Client: A helix of my target, RNase H1 from Hacavirus, presents a phenylalanine to a 65-residue minibinder.

The target sequence is: MTYLVLKTDASVRYGEIIGLGYALERVNEDGTQEEVLFKECEETTLNDTSDEQRVINEAEYLAIVYGVRRTLDEIRDDESLEIRCDNNEVVRAVQGQRTVGTFEAQSVHQLLSDVDWRIERMSRRFNSVADSLSKQASRDKVR

The starting binder is: AKEVLKIMILARELARSAKEGGAPNKPEFKKLTPEFEKLLSSGKLPKGDKAFLKFAISFLSALMK

Co-folded model of the target and the binder:
């Protein structure tokens, strides 16, 4: 029996260039990695200039939504999903413990309505793949 | 595939603007609806992208009432 781990992170450069990183792996019951299913990055921009913390949180929400919709293409009926993100505010909001980010949080819950899933905060040190992917995506826009 | 990601951003922007106390942007939602339907009818969307578009249409339709 296996379960899936989705790792997400986001980066913001120059206040507007958003890099989204998301990677999925299949994991055996003993915690060893069975397979890397995808490692993806996307660049985008957000038309939100309110403040830096809000922009960072919105980018983190997007990385999760992008990763979750990709996860639906890989998950098996008997697998559970663990989502890892280093942003406590975003994690708590997706868990339904905060009221912000309602569109993104509701999209996660709806997309995963038939899935056994959870989201956990994981420091950037342990989420380096997603962090690197997000920085790769945002770096390509510098020109 | 990138068109779905663009629509995700547009749907988010529509949802956020409605929540920020303004009148719902119904004209912009009406412009976006044919793009949703075009992508859904193409038959080429991966399962996850299709599920997201269906959710976004449903969510925005409820919000715009």
């Amino acid at each position: 029996m296996t379960y899936l781990v989705l790792k997400t992170d986001a980066s913001v450069r120059y206040g507007e260039i958003i890099g989204l990183g998301y990677a999925l792996e299949r994991v055996n019951e003993d915690g060893t990695q069975e397979e890397v299913l995808f490692k993806e990055c996307e660049e985008t921009t957000l038309n939100d200039t309110s403040d830096e913390q809000r922009v960072i949180n919105e980018a983190e929400y997007l990385a999760i939504v992008y990763g979750v919709r990709r996860t639906l293409d890989e998950i098996r009926d008997d697998e559970s999903l663990e989502i890892r993100c280093d942003n406590n505010e975003v994690v708590r909001a997706v868990q339904g413990q905060r009221t912000v980010g309602t569109f993104e949080a509701q999209s996660v819950h709806q997309l995963l309505s038939d899935v056994d899933w959870r989201i956990e905060r994981m420091s950037r040190r342990f989420n380096s793949v997603a962090d690197s992917l997000s920085k790769q995506a945002s770096r390509d826009k510098v020109r | 595939a990138k068109e779905v990601l663009k629509i995700m951003i547009l749907a988010r922007e529509l949802a956020r603007s409605a929540k920020e106390g303004g009148a719902p942007n119904k004209p912009e939602f009406k412009k976006l609806t044919p793009e949703f339907e075009k992508l859904l009818s193409s038959g080429k969307l991966p399962k996850g992208d299709k599920a997201f578009l269906k959710f976004a249409i449903s969510f925005l339709s409820a919000l715009m009432k």

How do they meet?

Consultant: That phenylalanine, target F103, touches binder R12 and A15 in helix 1, and F52, F55, A56 and F59 in helix 3. All structures and outcomes here are computed, not measured. Each variant mutates the incumbent, the best binder so far.

Client: What happens with A11K, P46E and F52D?

Consultant: The variant ranks far lower, and no reliable complex emerges. Binder F52 lies against target V65, F103, S107 and L111, a mostly greasy patch where aspartate is probably costly, though the other mutations may contribute.

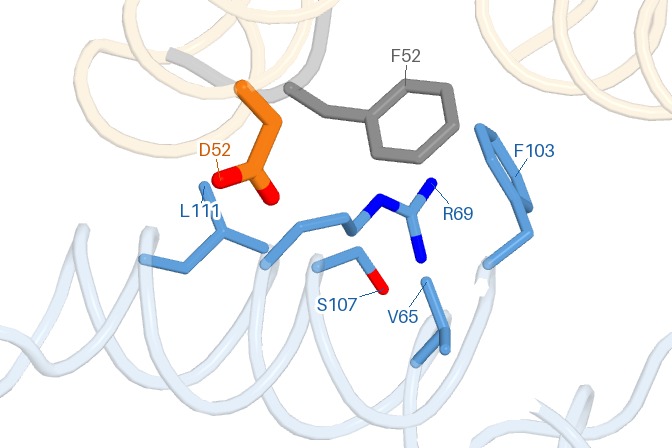
F52D overlaid on the earlier pose near target V65, F103 and L111, with the old side chain gray, the new one orange and target residues blue. Only one of the repeated predictions is pictured each time, with dashes for its possible hydrogen bonds; the text counts only contacts that most of the models share.

Client: And R12E, E13D and D49L?

Consultant: They are predicted to weaken binding greatly, leaving the pose uncertain. Binder R12 forms salt bridges with target E58 and E104, which would likely repel a glutamate. D49L also removes the charge that pairs with target R69.

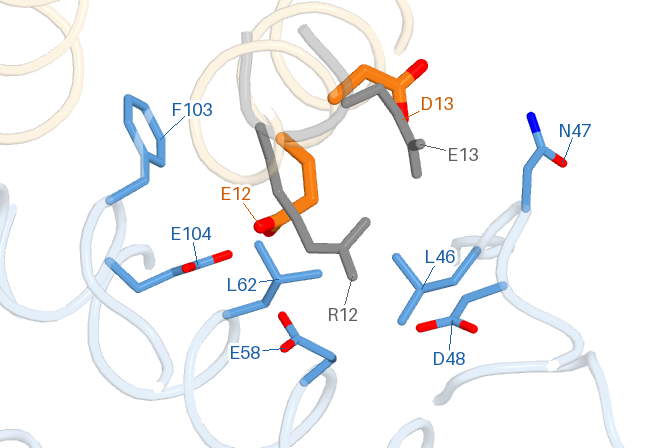
R12E and E13D overlaid on the earlier pose near target N47, E58 and E104.

Client: How about K54N with F59Y?

Consultant: This pair ranks higher and becomes the incumbent. Binder position 54 stays off the target, while Y59 keeps the old ring's contacts with target F103 and Q106. Binder F52 loses target L111, so the contacts don't explain the gain.

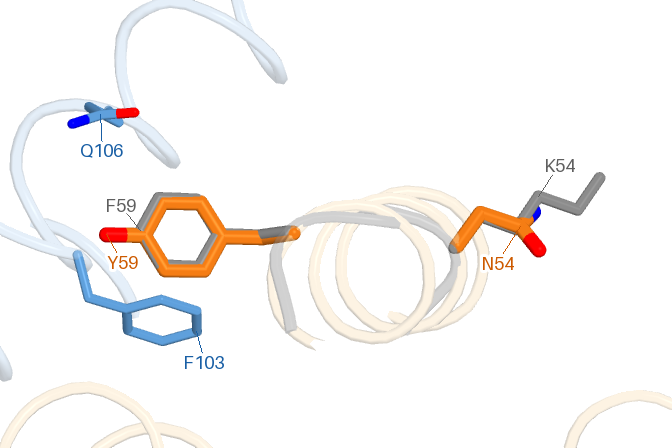
F59Y and K54N, with target F103 and Q106.

Client: What do G48V, A51W and F52L do?

Consultant: The variant is predicted to bind far worse, with no dependable placement. The backbone of binder G48 hydrogen-bonds to target D73, and A51 grazes target L72 and L111. Bulkier residues may not fit there, and F52L simultaneously takes a ring away from target F103.

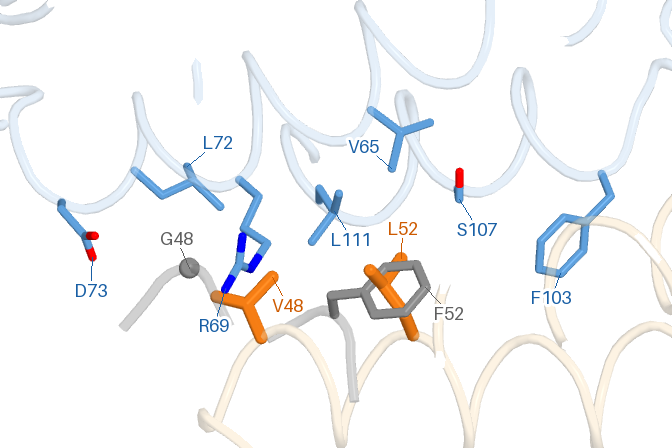
F52L and G48V, with target V65, D73 and F103.

Client: What about D49E and F55Y?

Consultant: Together they rank far lower. Binder E49 keeps the salt bridge to target R69 but comes near target D73, a like charge. Y55 retains the ring's contacts and adds a hydrogen bond to target Q106. Repulsion or a poorly accommodated hydroxyl could be responsible.

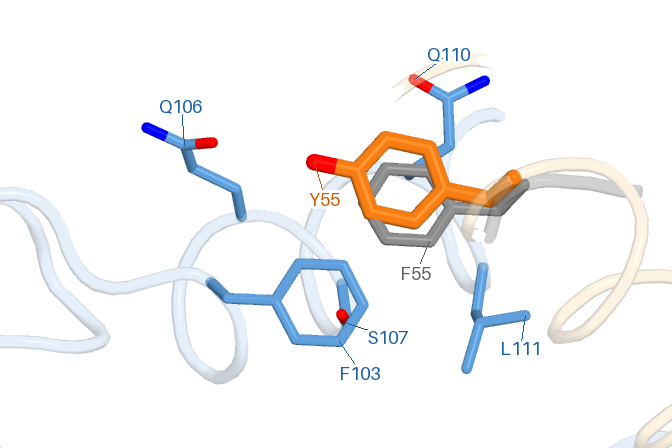
F55Y among target F103, Q106, S107 and Q110.

Client: How do L5I, A15L and E20Q fare?

Consultant: They are predicted to diminish binding sharply, and the docking becomes unreliable. In the incumbent, L5 rests on target E42 and Y66, A15 on target F103, and E20 pairs with target R54. Leucine may crowd F103, but its effect isn't isolated.

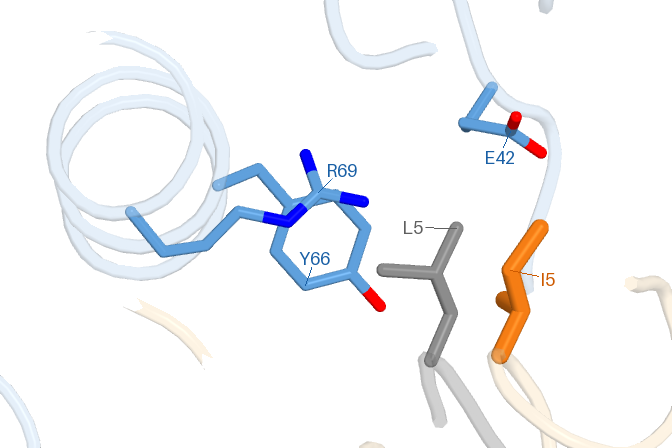
L5I overlaid on the earlier pose near target E42, Y66 and R69.

Client: And E20Q with Y59Q?

Consultant: That variant ranks far lower. Binder Q20 loses the salt bridge to target R54. Q59 still reaches target F103 but not Q106, and binder A56 slips off F103. Thinner coverage of that ring is one plausible cause.

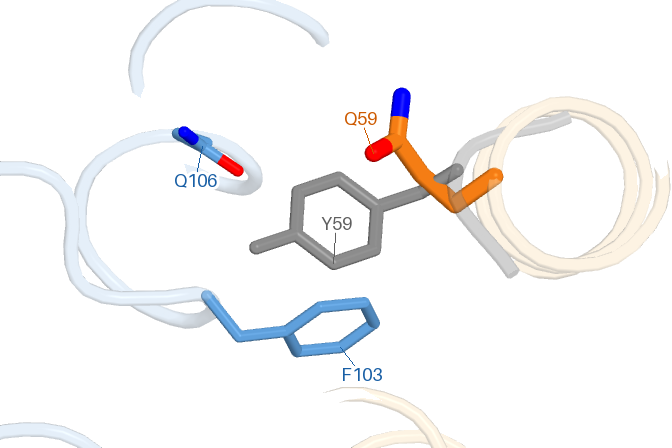
Y59Q beside target F103 and Q106.

Client: What comes of I9V and P46Y?

Consultant: The pair is predicted to bind worse. Binder V9 still meets target L62, Y46 reaches from the loop to target R70 and D73, and K2 gains contact with target E42. These additions bring no net benefit, perhaps because valine fills less space against L62.

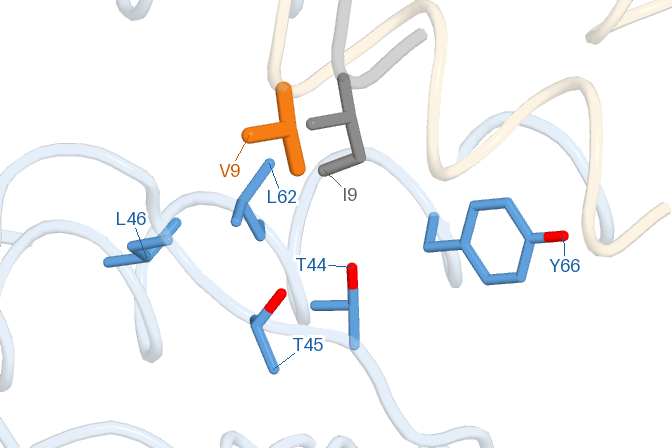
I9V near target T44, L62 and Y66.

Client: How about G21Y and P46M?

Consultant: These are predicted to boost binding, and both carry forward. Binder M46 settles against target D73, which proline only skims, and Y21 brushes target D48, where glycine has no lasting contact. Either could supply the gain.

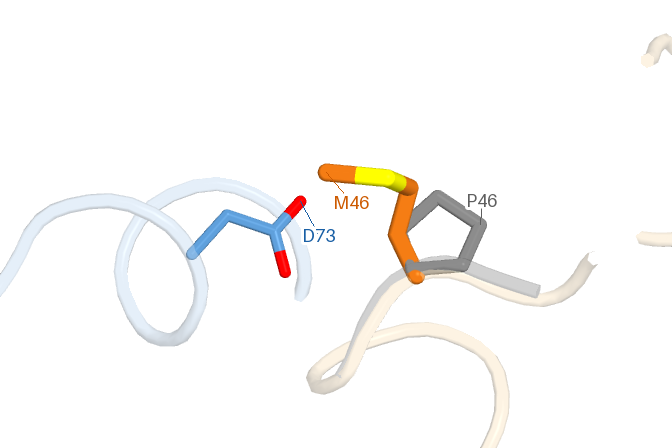
P46M beside target D73.

Client: What about I9T and K19E?

Consultant: The variant ranks lower. Binder T9 gives up target L62 for faint contacts with target T44 and Y66, and R12 loses target L46. Position 19 stays marginal. A small polar side chain probably suits the greasy L62 poorly.

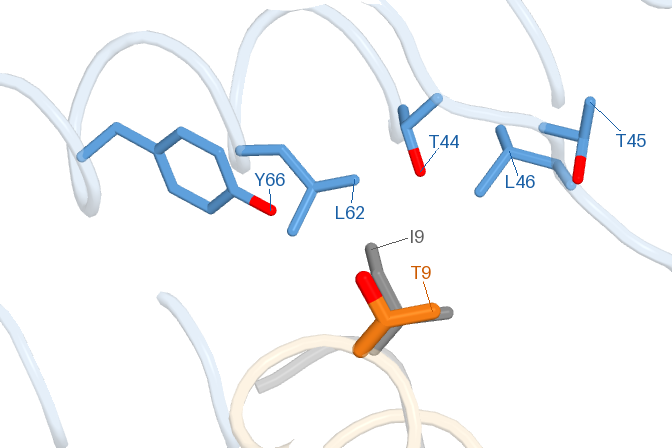
I9T near target T44, L46, L62 and Y66.

Client: And M8Y with K65Q?

Consultant: They rank about level, so the incumbent stays. Binder Y8 trades target Y66 and R69 for V65, F103 and a hydrogen bond to S107. Binder F52 shifts the opposite way, leaving F103 and S107 for Y66, R69 and L111, so the exchanges may cancel. Binder Q65 stays clear of the target.

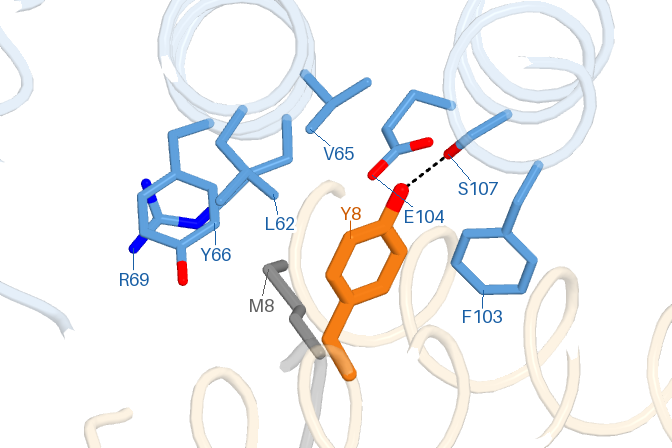
M8Y among target V65, Y66, R69, F103 and S107.

Client: What do K19G and E20P do?

Consultant: They are predicted to weaken binding greatly. The binder loses light contacts with target V100 and G101 and the salt bridge to target R54. Glycine and proline both tend to destabilize helices, so damage to helix 1 may matter more.

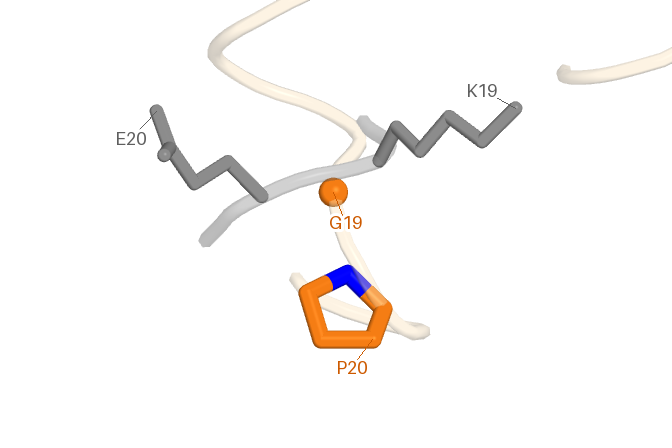
E20P and K19G, with the old binder overlaid on the new pose and no target residue close enough to draw.

Client: How do F52L and F55A fare?

Consultant: This variant is predicted to bind worse. Both positions lose target F103 and S107. Binder L52 touches target V65, R69 and L111, while A55 retains only target Q110. Binder M8 moves from target Y66 and R69 onto F103, apparently without making up for the missing rings.

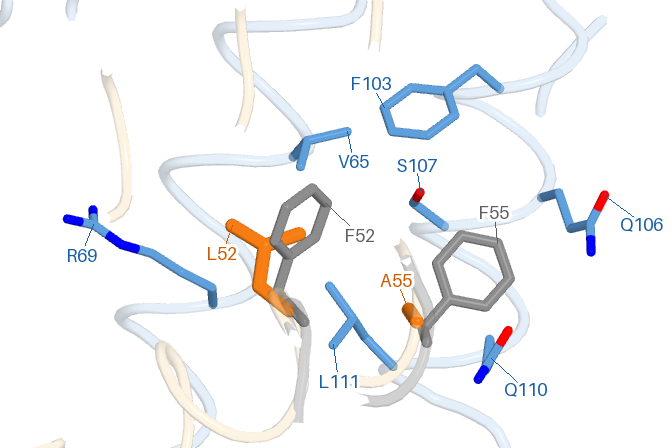
F52L and F55A near target V65, F103, S107 and Q110.

Client: What about K2N and F55L?

Consultant: They rank far lower. Binder N2 loses lysine's salt bridge to target E42. L55 leaves target F103 and Q106, lying against S107, Q110 and L111 instead, and binder I9 loses target L62. Leucine seems a poor substitute for the ring, though K2N may share the blame.

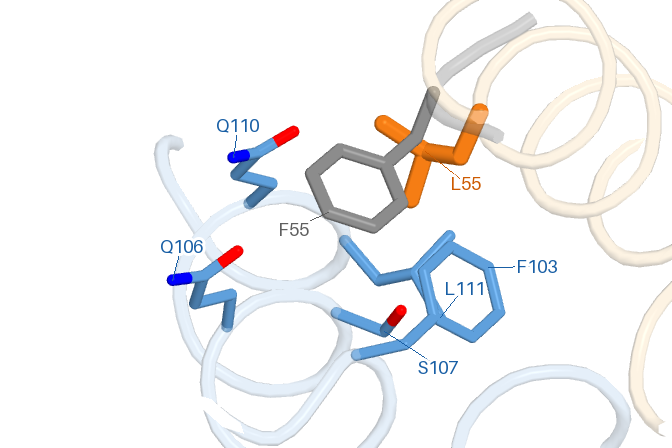
F55L near target F103, Q106, S107, Q110 and L111.

Client: And K47V with D49N?

Consultant: The pair is predicted to diminish binding severely, and no trustworthy arrangement remains. Binder N49 lacks the charge that pairs with target R69. K47 hydrogen-bonds to target D73 through its backbone, which valine might distort at the start of helix 3.

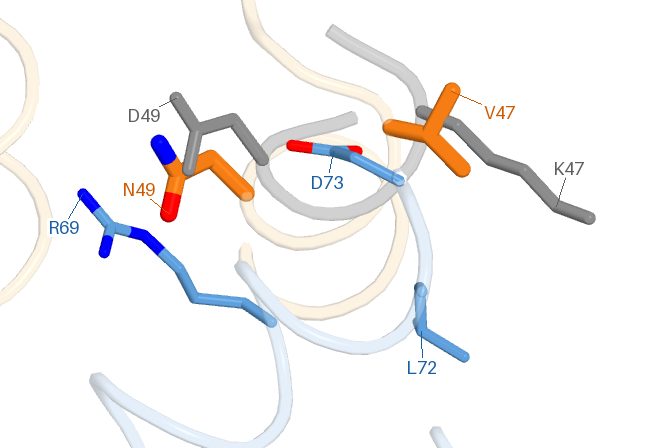
K47V and D49N overlaid on the earlier pose near target R69, L72 and D73.

Client: What comes of L5I and K19E?

Consultant: This variant ranks lower. Binder I5 keeps target E42 and Y66, and E19 only grazes target F103. Elsewhere, binder M8 loses target R69, I9 loses target L62, and R16 loses its salt bridge to target D48. Isoleucine's branching near the backbone may shift helix 1.

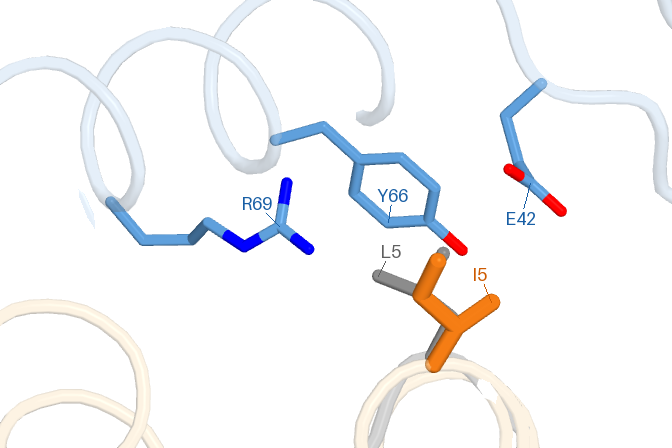
L5I beside target E42, Y66 and R69.

Client: How about L5H, R12H and E20L?

Consultant: They are predicted to strengthen binding, giving a new incumbent. Binder H5 keeps leucine's contacts and adds hydrogen bonds to target E42 and, through the backbone, Y66. H12 replaces arginine's salt bridges with hydrogen bonds to target E58 and E104, and touches target L62. L20 gives up the salt bridge to target R54, so that pairing is dispensable here. Binder I9 gains target T44, and E13 gains target L46 and N47, suggesting that helix 1 seats more closely. No single mutation can take the credit.

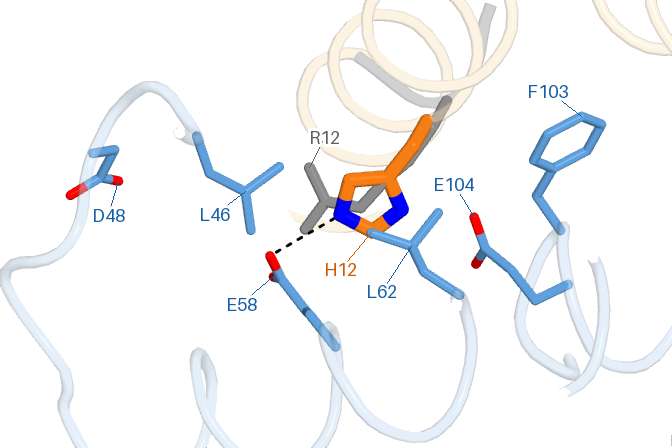
R12H among target E58, L62, F103 and E104.

Client: What happens with M8Y and I9M?

Consultant: The variant ranks far lower. Binder Y8 again leaves target R69 for F103 and S107, while M9 adds target Y66. Binder H5 loses its backbone hydrogen bond to Y66, and H12 no longer nestles against target E58. M8Y is roughly neutral alongside K65Q, so I9M or a poor fit with the histidines may be the cause.

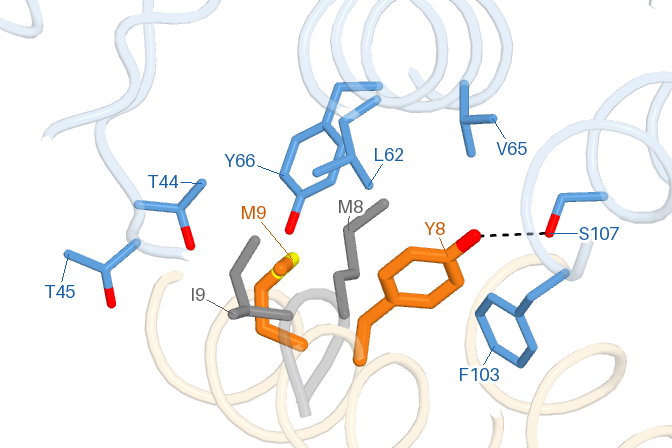
M8Y and I9M near target T44, L62, Y66, F103 and S107.

Client: Which design comes out best?

Consultant: The one carrying L5H, R12H, E20L, G21Y, P46M, K54N and F59Y. It ranks far higher than the start, and its interface is confidently predicted.

Its sequence is: AKEVHKIMILAHELARSAKLYGAPNKPEFKKLTPEFEKLLSSGKLMKGDKAFLNFAISYLSALMK

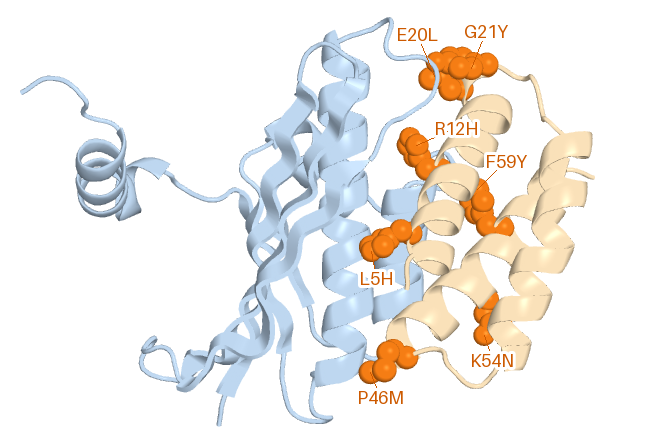
The whole final complex, with the target pale blue, the binder pale orange and side chains that differ from the start as orange spheres.

Client: What does this target want from a binder?

Consultant: The predictions favor aromatic side chains around target F103: phenylalanine at binder positions 52 and 55 and tyrosine at 59, with small alanines at 11, 15 and 56. Beside them, binder M8 covers target V65, Y66 and R69, and I9 covers target T44 and L62.

The polar surroundings suit hydrogen-bonding partners: binder H5 for target E42, H12 for target E58 and E104, E13 for target N47, and Y21 for target D48 and R54. Binder R16 pairs with target E58 and D49 with target R69, while M46 and the backbone of K47 and G48 hold target D73.

Since the mutations come in groups, the cautions are inferences. The predictions argue against acids at binder positions 12 and 52, losing the rings in helix 3, shrinking I9, replacing D49, adding bulk at 15, 48 or 51, and putting glycine or proline at 19 and 20.